# Fitting a nanobody to the small subunit of exodeoxyribonuclease 7

This site on the small subunit of exodeoxyribonuclease 7 is mostly helical, with aliphatic side chains lying beside glutamates and an arginine. A nanobody must cover the greasy surface without stranding charged groups away from water.

Target sequence: MEEGMTYEKAYKELEQITTEIENESITVDVLADKVRRASELVEFCREKLRSAELEINKITSQSDSQISAK

Starting nanobody: QVQLVESGGGLVQAGGSLRLSCAASGRTSDILLIGWFRQAPGKERESVAAIIIVIGKLHYADSVKGRFTISRDNSKNTVYLQMNSLKPEDTAVYYCAALVAGPDNPFDLSVYWGQGTQVTVSS

Structure prediction before any mutation:
């Protein structure tokens, strides 16, 4: 995965790949390249969401404890 | 590591219908795309319809939109191509194909092909 990739950039690239697939009659080689890239971007997005979910769970648990103490 | 077995080809008159089946076995959980390609005499093999599992989308070539429908039975690992309103131009060998994530590097994709099934549409 290249440097500077963000969830927003990855999502935009996935949308572009989807459009390219829908609008072209294509060879298996071209389709395989697009699917490989889509798979990389999907995995990147999944890891970003997992990391964000874990961080939100920490903050929510801490906030619930502080709210209860208040 | 993935095996694909096609069935359902044959000879049909123009305007008729056929249903192709592709049974997938082996490492089916690693399939990122499964679908149909076709090759007519003297032409390059081209996409017809595919299920792009990794992004949850369907692909249809423009020439078959509205006439062909791809579907999947996950419990049987079988993919179907319902071909309606067949034309002589649809005559080709139809191949089931799968793009599969590699066991060592999931982004090093392998392509697996079925044996091909002949579809002939007479006028």

Numbering runs sequentially along each chain rather than following an antibody scheme. All structures and outcomes here are computed, and no experiment has confirmed the direction of any shift in binding. Each candidate alters the nanobody and is compared with the template, the best design so far.

## CDR2 and CDR3 against the helices

The first candidate, Ile55Phe in CDR2, is predicted to destabilize the complex. Ile55 grazes the target's Leu14, Thr18, Ile21, Ala38 and Val42, whereas the variant cannot be placed reliably. A rigid ring may be too bulky between these residues.

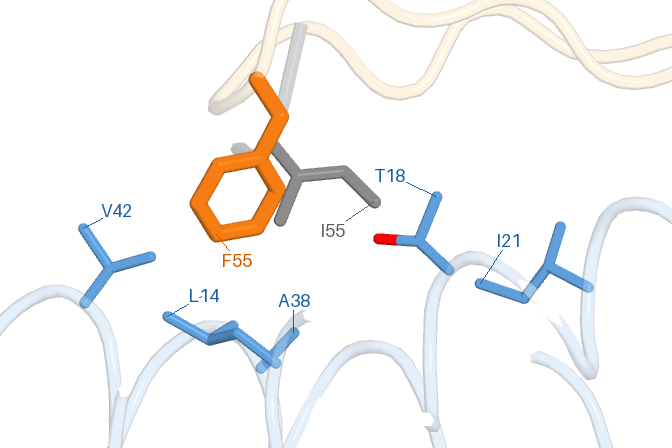
Ile55Phe, overlaid on the template's pose, with the old side chain gray, the new one orange, and target Leu14, Thr18, Ile21, Ala38 and Val42 blue. Dashes in these pictures mark polar contacts in a single prediction; only those that persist from model to model count as bonds in the text.

Phe107Gly with Leu109Phe, both in CDR3, is disfavored by the calculation. In the template, Phe107 lies against target Ser39, Glu40 and Glu43, and Leu109 against Val35 and Arg36. No dependable binding mode emerges, and the two effects cannot be separated.

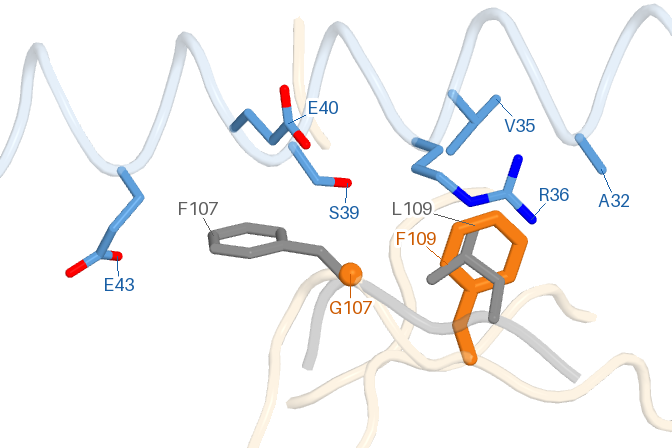
Phe107Gly and Leu109Phe beside target Val35, Arg36, Ser39, Glu40 and Glu43.

With Ile52Ser and Ile55Val, the modelled interface deteriorates. Ile52 normally rests on target Ile21, near the light contacts of Ile55, but this variant's position is uncertain. Both changes remove carbon from CDR2, plausibly leaving a hydrophobic patch poorly covered.

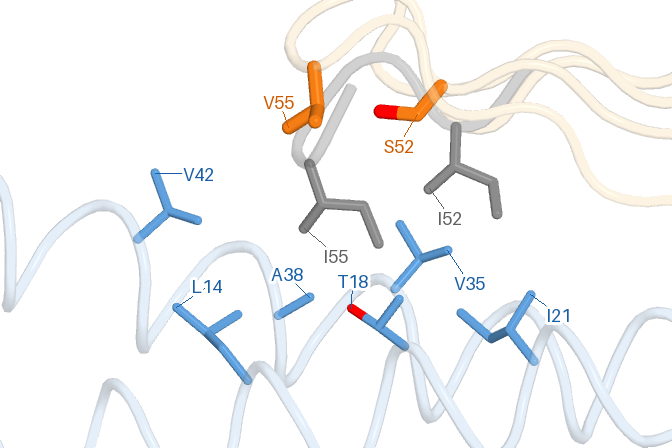
Ile52Ser and Ile55Val, overlaid on the template's pose, near target Thr18, Ile21 and Val35.

## Around the target's aliphatic patch

Val111Trp, in CDR3, is predicted to stabilize the complex greatly. Valine only brushes target Val28, while tryptophan packs against both Val28 and Ala32. The broad indole probably buries nonpolar surface that valine cannot reach, outweighing the loss of a backbone-to-backbone hydrogen bond between framework Ser47 and target Ile26. This becomes the template.

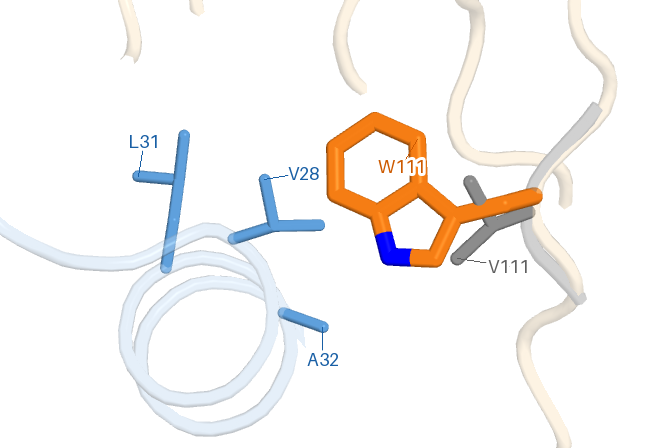
Val111Trp with target Val28, Leu31 and Ala32.

The calculation disfavors the next candidate, Phe107Trp. Both rings meet the same target residues, Ser39, Glu40 and Glu43, so the contacts do not explain the result. This polar stretch may offer little reward for extra aromatic surface.

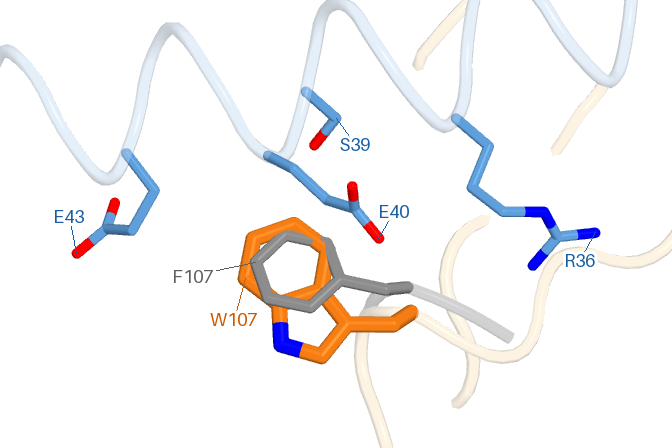
Phe107Trp beside target Arg36, Ser39, Glu40 and Glu43.

His59Asp, in CDR2, is predicted to destabilize the complex. Aspartate still touches target Ile21 but loses histidine's hydrogen bond to that residue's backbone, presumably because a carboxylate cannot donate to a carbonyl. A new contact between the binder's Trp111 and target Leu31 does not compensate.

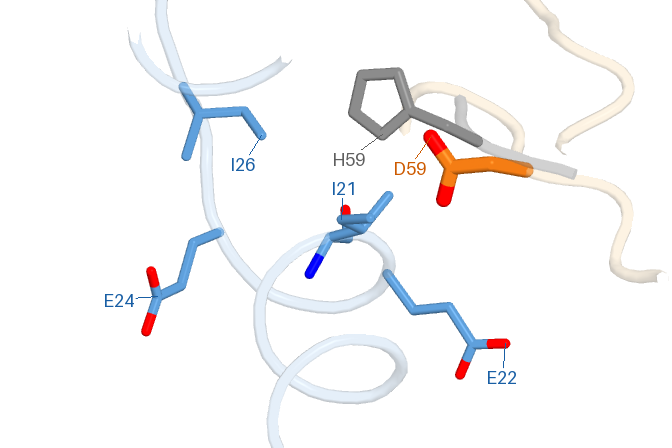
His59Asp near target Ile21, Glu22, Glu24 and Ile26.

Leu32Arg, in CDR1, improves the modelled interface and is carried forward. Leucine packs against target Val35, whereas arginine merely skims Val35 and Ser39, so direct contacts do not account for the gain. A positive charge may suit this acidic target, although no salt bridge appears.

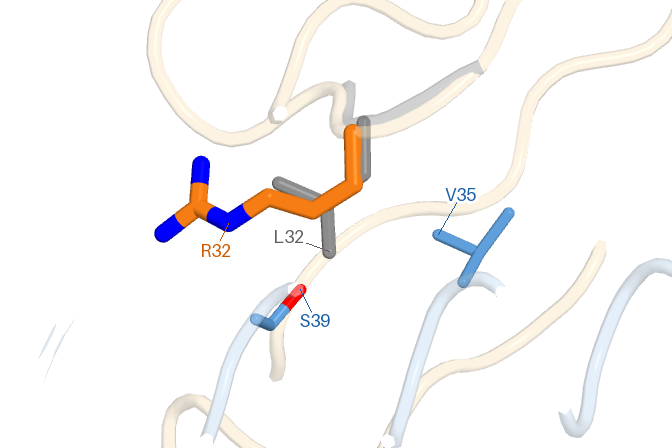
Leu32Arg with target Val35 and Ser39.

Combining Arg32Asn with Ile52Glu is strongly disfavored by the calculation. The variant has no trustworthy placement in which to trace the former contacts, Arg32 with target Val35 and Ser39, and Ile52 with Ile21. A carboxylate against Ile21 would be costly to bury, but the loss of arginine could also contribute.

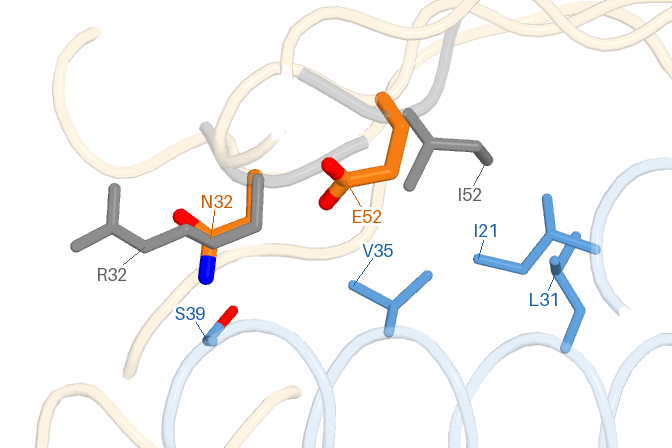
Arg32Asn and Ile52Glu near target Ile21, Leu31, Val35 and Ser39.

## CDR3 along the polar stretch

Ala101Arg together with Phe107Gly is predicted to stabilize the complex, and both enter the template. Ala101 has no persistent contact, while arginine just reaches target Glu43. Glycine gives up the ring's packing and only grazes target Arg36, Ser39 and Glu40. Meanwhile, the binder's Pro106 settles against Glu40 and Glu43, and its backbone hydrogen-bonds to Ser39. The loop appears to reseat, though neither change is tested alone.

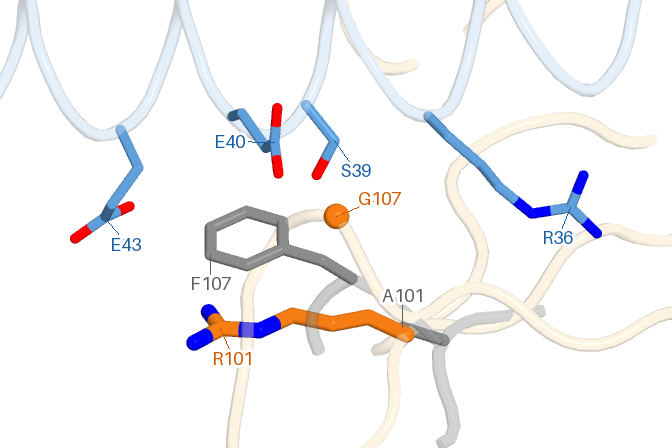
Ala101Arg and Phe107Gly beside target Arg36, Ser39, Glu40 and Glu43.

With Pro106Tyr and Leu109Phe, the modelled interface deteriorates sharply. Tyrosine retains none of proline's contacts. In the template, Leu109 packs against target Val35, Arg36 and Ser39 and bonds to Arg36 through its own backbone; phenylalanine keeps only the Arg36 packing. Either ring, or both, may push the loop out of place.

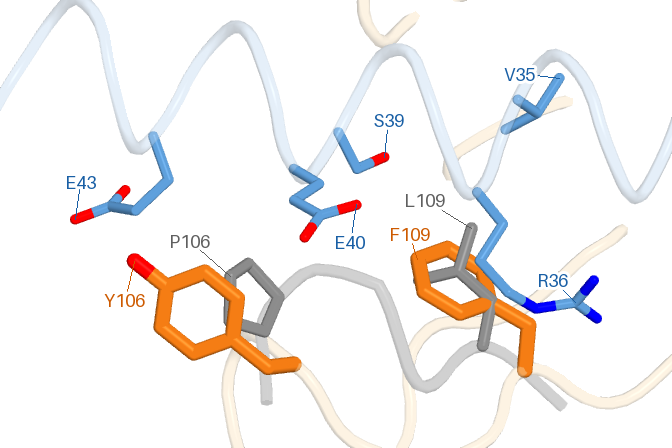
Pro106Tyr and Leu109Phe with target Val35, Arg36, Ser39, Glu40 and Glu43.

Pro103Ser is predicted to destabilize the complex severely. Neither residue touches the target consistently, yet the binder's Pro106 loses its hydrogen bond to target Ser39 and its packing against Glu40. Proline restricts backbone rotation, so it probably helps shape the loop from a distance.

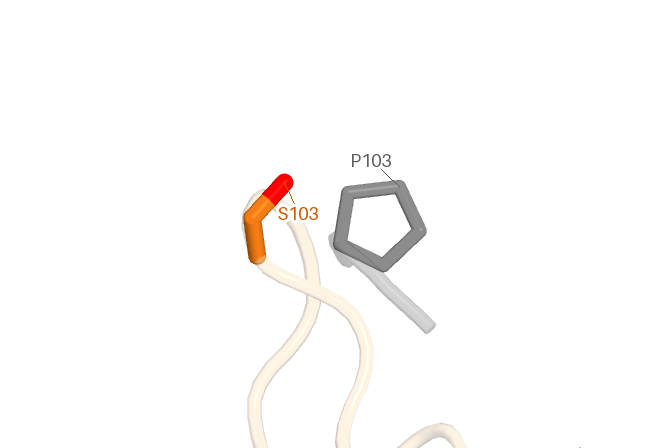
Pro103Ser, with no target residue close enough to draw.

Next door, Gly102Ser is also heavily disfavored by the calculation. Again neither residue makes a lasting contact, but Pro106 lets go of target Ser39, Glu40 and Glu43. The loop may need a backbone bend that only glycine makes easily.

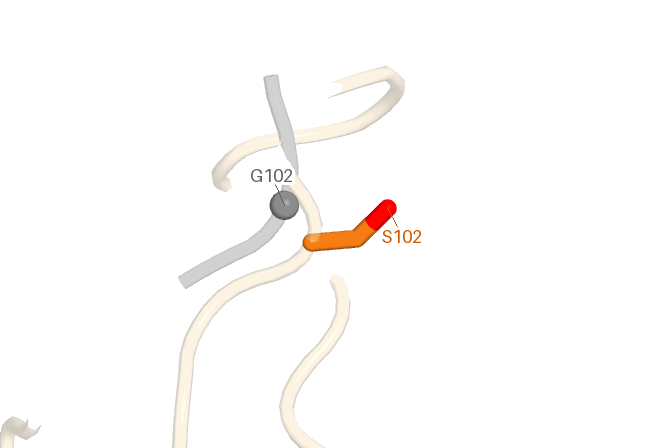
Gly102Ser, with no target residue within drawing range.

## The central leucines and the CDR3 loop

Leu99Val, in CDR3, makes the modelled interface deteriorate markedly. Leucine sits against target Ala32 and Val35, and the variant finds no convincing orientation. Valine is shorter and branches nearer the backbone, which may spoil the fit.

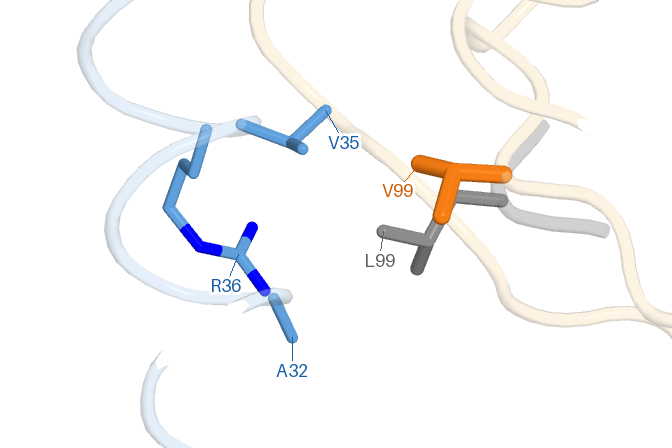
Leu99Val near target Ala32, Val35 and Arg36.

The calculation disfavors Pro106Gly paired with Gly107Phe. The restored ring again covers target Ser39, Glu40 and Glu43, but Gly106 keeps none of proline's contacts, and the binder's Val54 parts from target Val42. Ring packing seems a poorer way to hold this stretch than the proline arrangement.

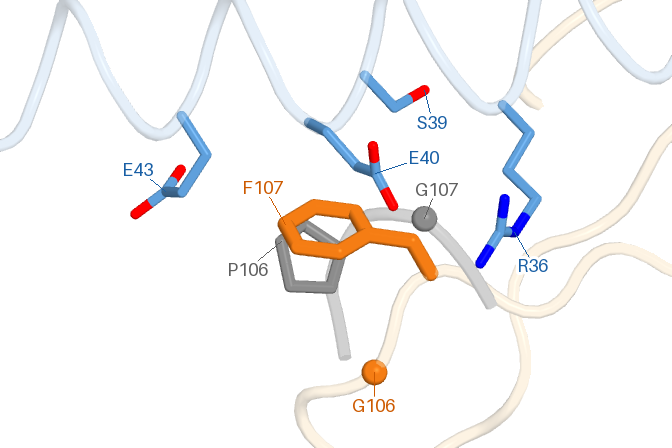
Pro106Gly and Gly107Phe beside target Arg36, Ser39, Glu40 and Glu43.

Arg101Thr is predicted to destabilize the complex substantially. Threonine loses the light touch on target Glu43. The binder's Pro106 also releases Ser39 and Glu40, and Leu109 loses its hydrogen bond to Arg36. New links from the binder's Ser47 to the target's Ile26 backbone, and from Lys57 to Glu22 as a salt bridge, do not make up for this. Arginine's reach and charge probably help position the loop.

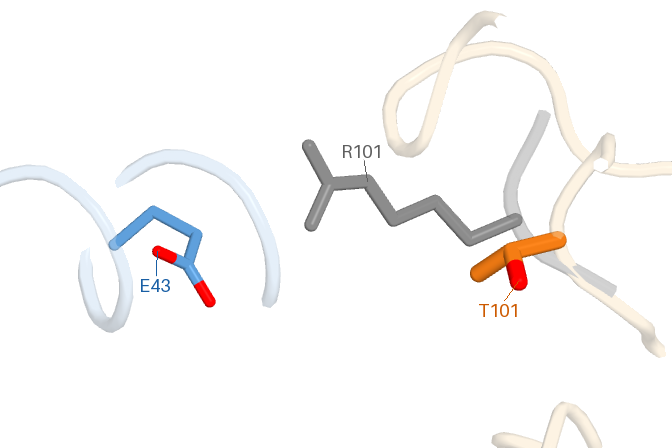
Arg101Thr with target Glu43.

Leu33Ile with Leu99Ile is strongly disfavored by the calculation. Leu33, in CDR1, contacts target Leu31 and Val35, while Leu99 contacts Ala32 and Val35; with isoleucines, no reliable complex is obtained. Size is unchanged, so shape is the likely cause. Branching near the backbone would fit the Leu99Val result, although position 33 may share responsibility.

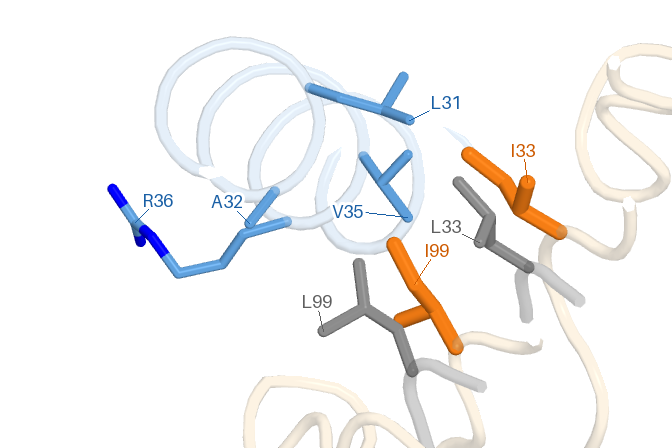
Leu33Ile and Leu99Ile near target Leu31, Ala32, Val35 and Arg36.

## What the site asks of a binder

The best design carries Leu32Arg, Ala101Arg, Phe107Gly and Val111Trp. It is predicted to form a much more stable complex than the starting nanobody, though confidence in its interface is only moderate.

Final nanobody: QVQLVESGGGLVQAGGSLRLSCAASGRTSDIRLIGWFRQAPGKERESVAAIIIVIGKLHYADSVKGRFTISRDNSKNTVYLQMNSLKPEDTAVYYCAALVRGPDNPGDLSWYWGQGTQVTVSS

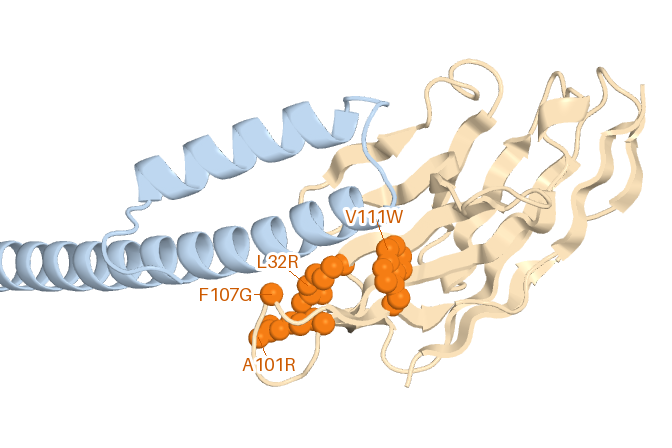
The final complex, with the target pale blue, the binder pale orange, and side chains differing from the start as orange spheres.

The predictions favor close nonpolar coverage of the target's Val28, Leu31, Ala32 and Val35. The binder supplies this with a large aromatic at 111, framework Phe37, and leucines at 33, 99 and 109. In CDR2, aliphatic residues at 52, 54 and 55 cover target Thr18, Ile21, Ala38 and Val42, while position 59 appears to need a hydrogen-bond donor for the Ile21 backbone.

Along target Arg36, Ser39, Glu40 and Glu43, the calculations prefer a precisely shaped CDR3 that bonds through the backbone of Pro106 and Leu109, supported by Arg101, Gly102 and Pro103, with glycine at 107. Arginine is also favored over leucine at 32.

The predictions argue against a ring at 55, aspartate at 59, valine at 99, and serine at 102 or 103. From paired changes only, they also discourage polar residues at 52, isoleucines at 33 and 99, and aromatics at 106 and 109.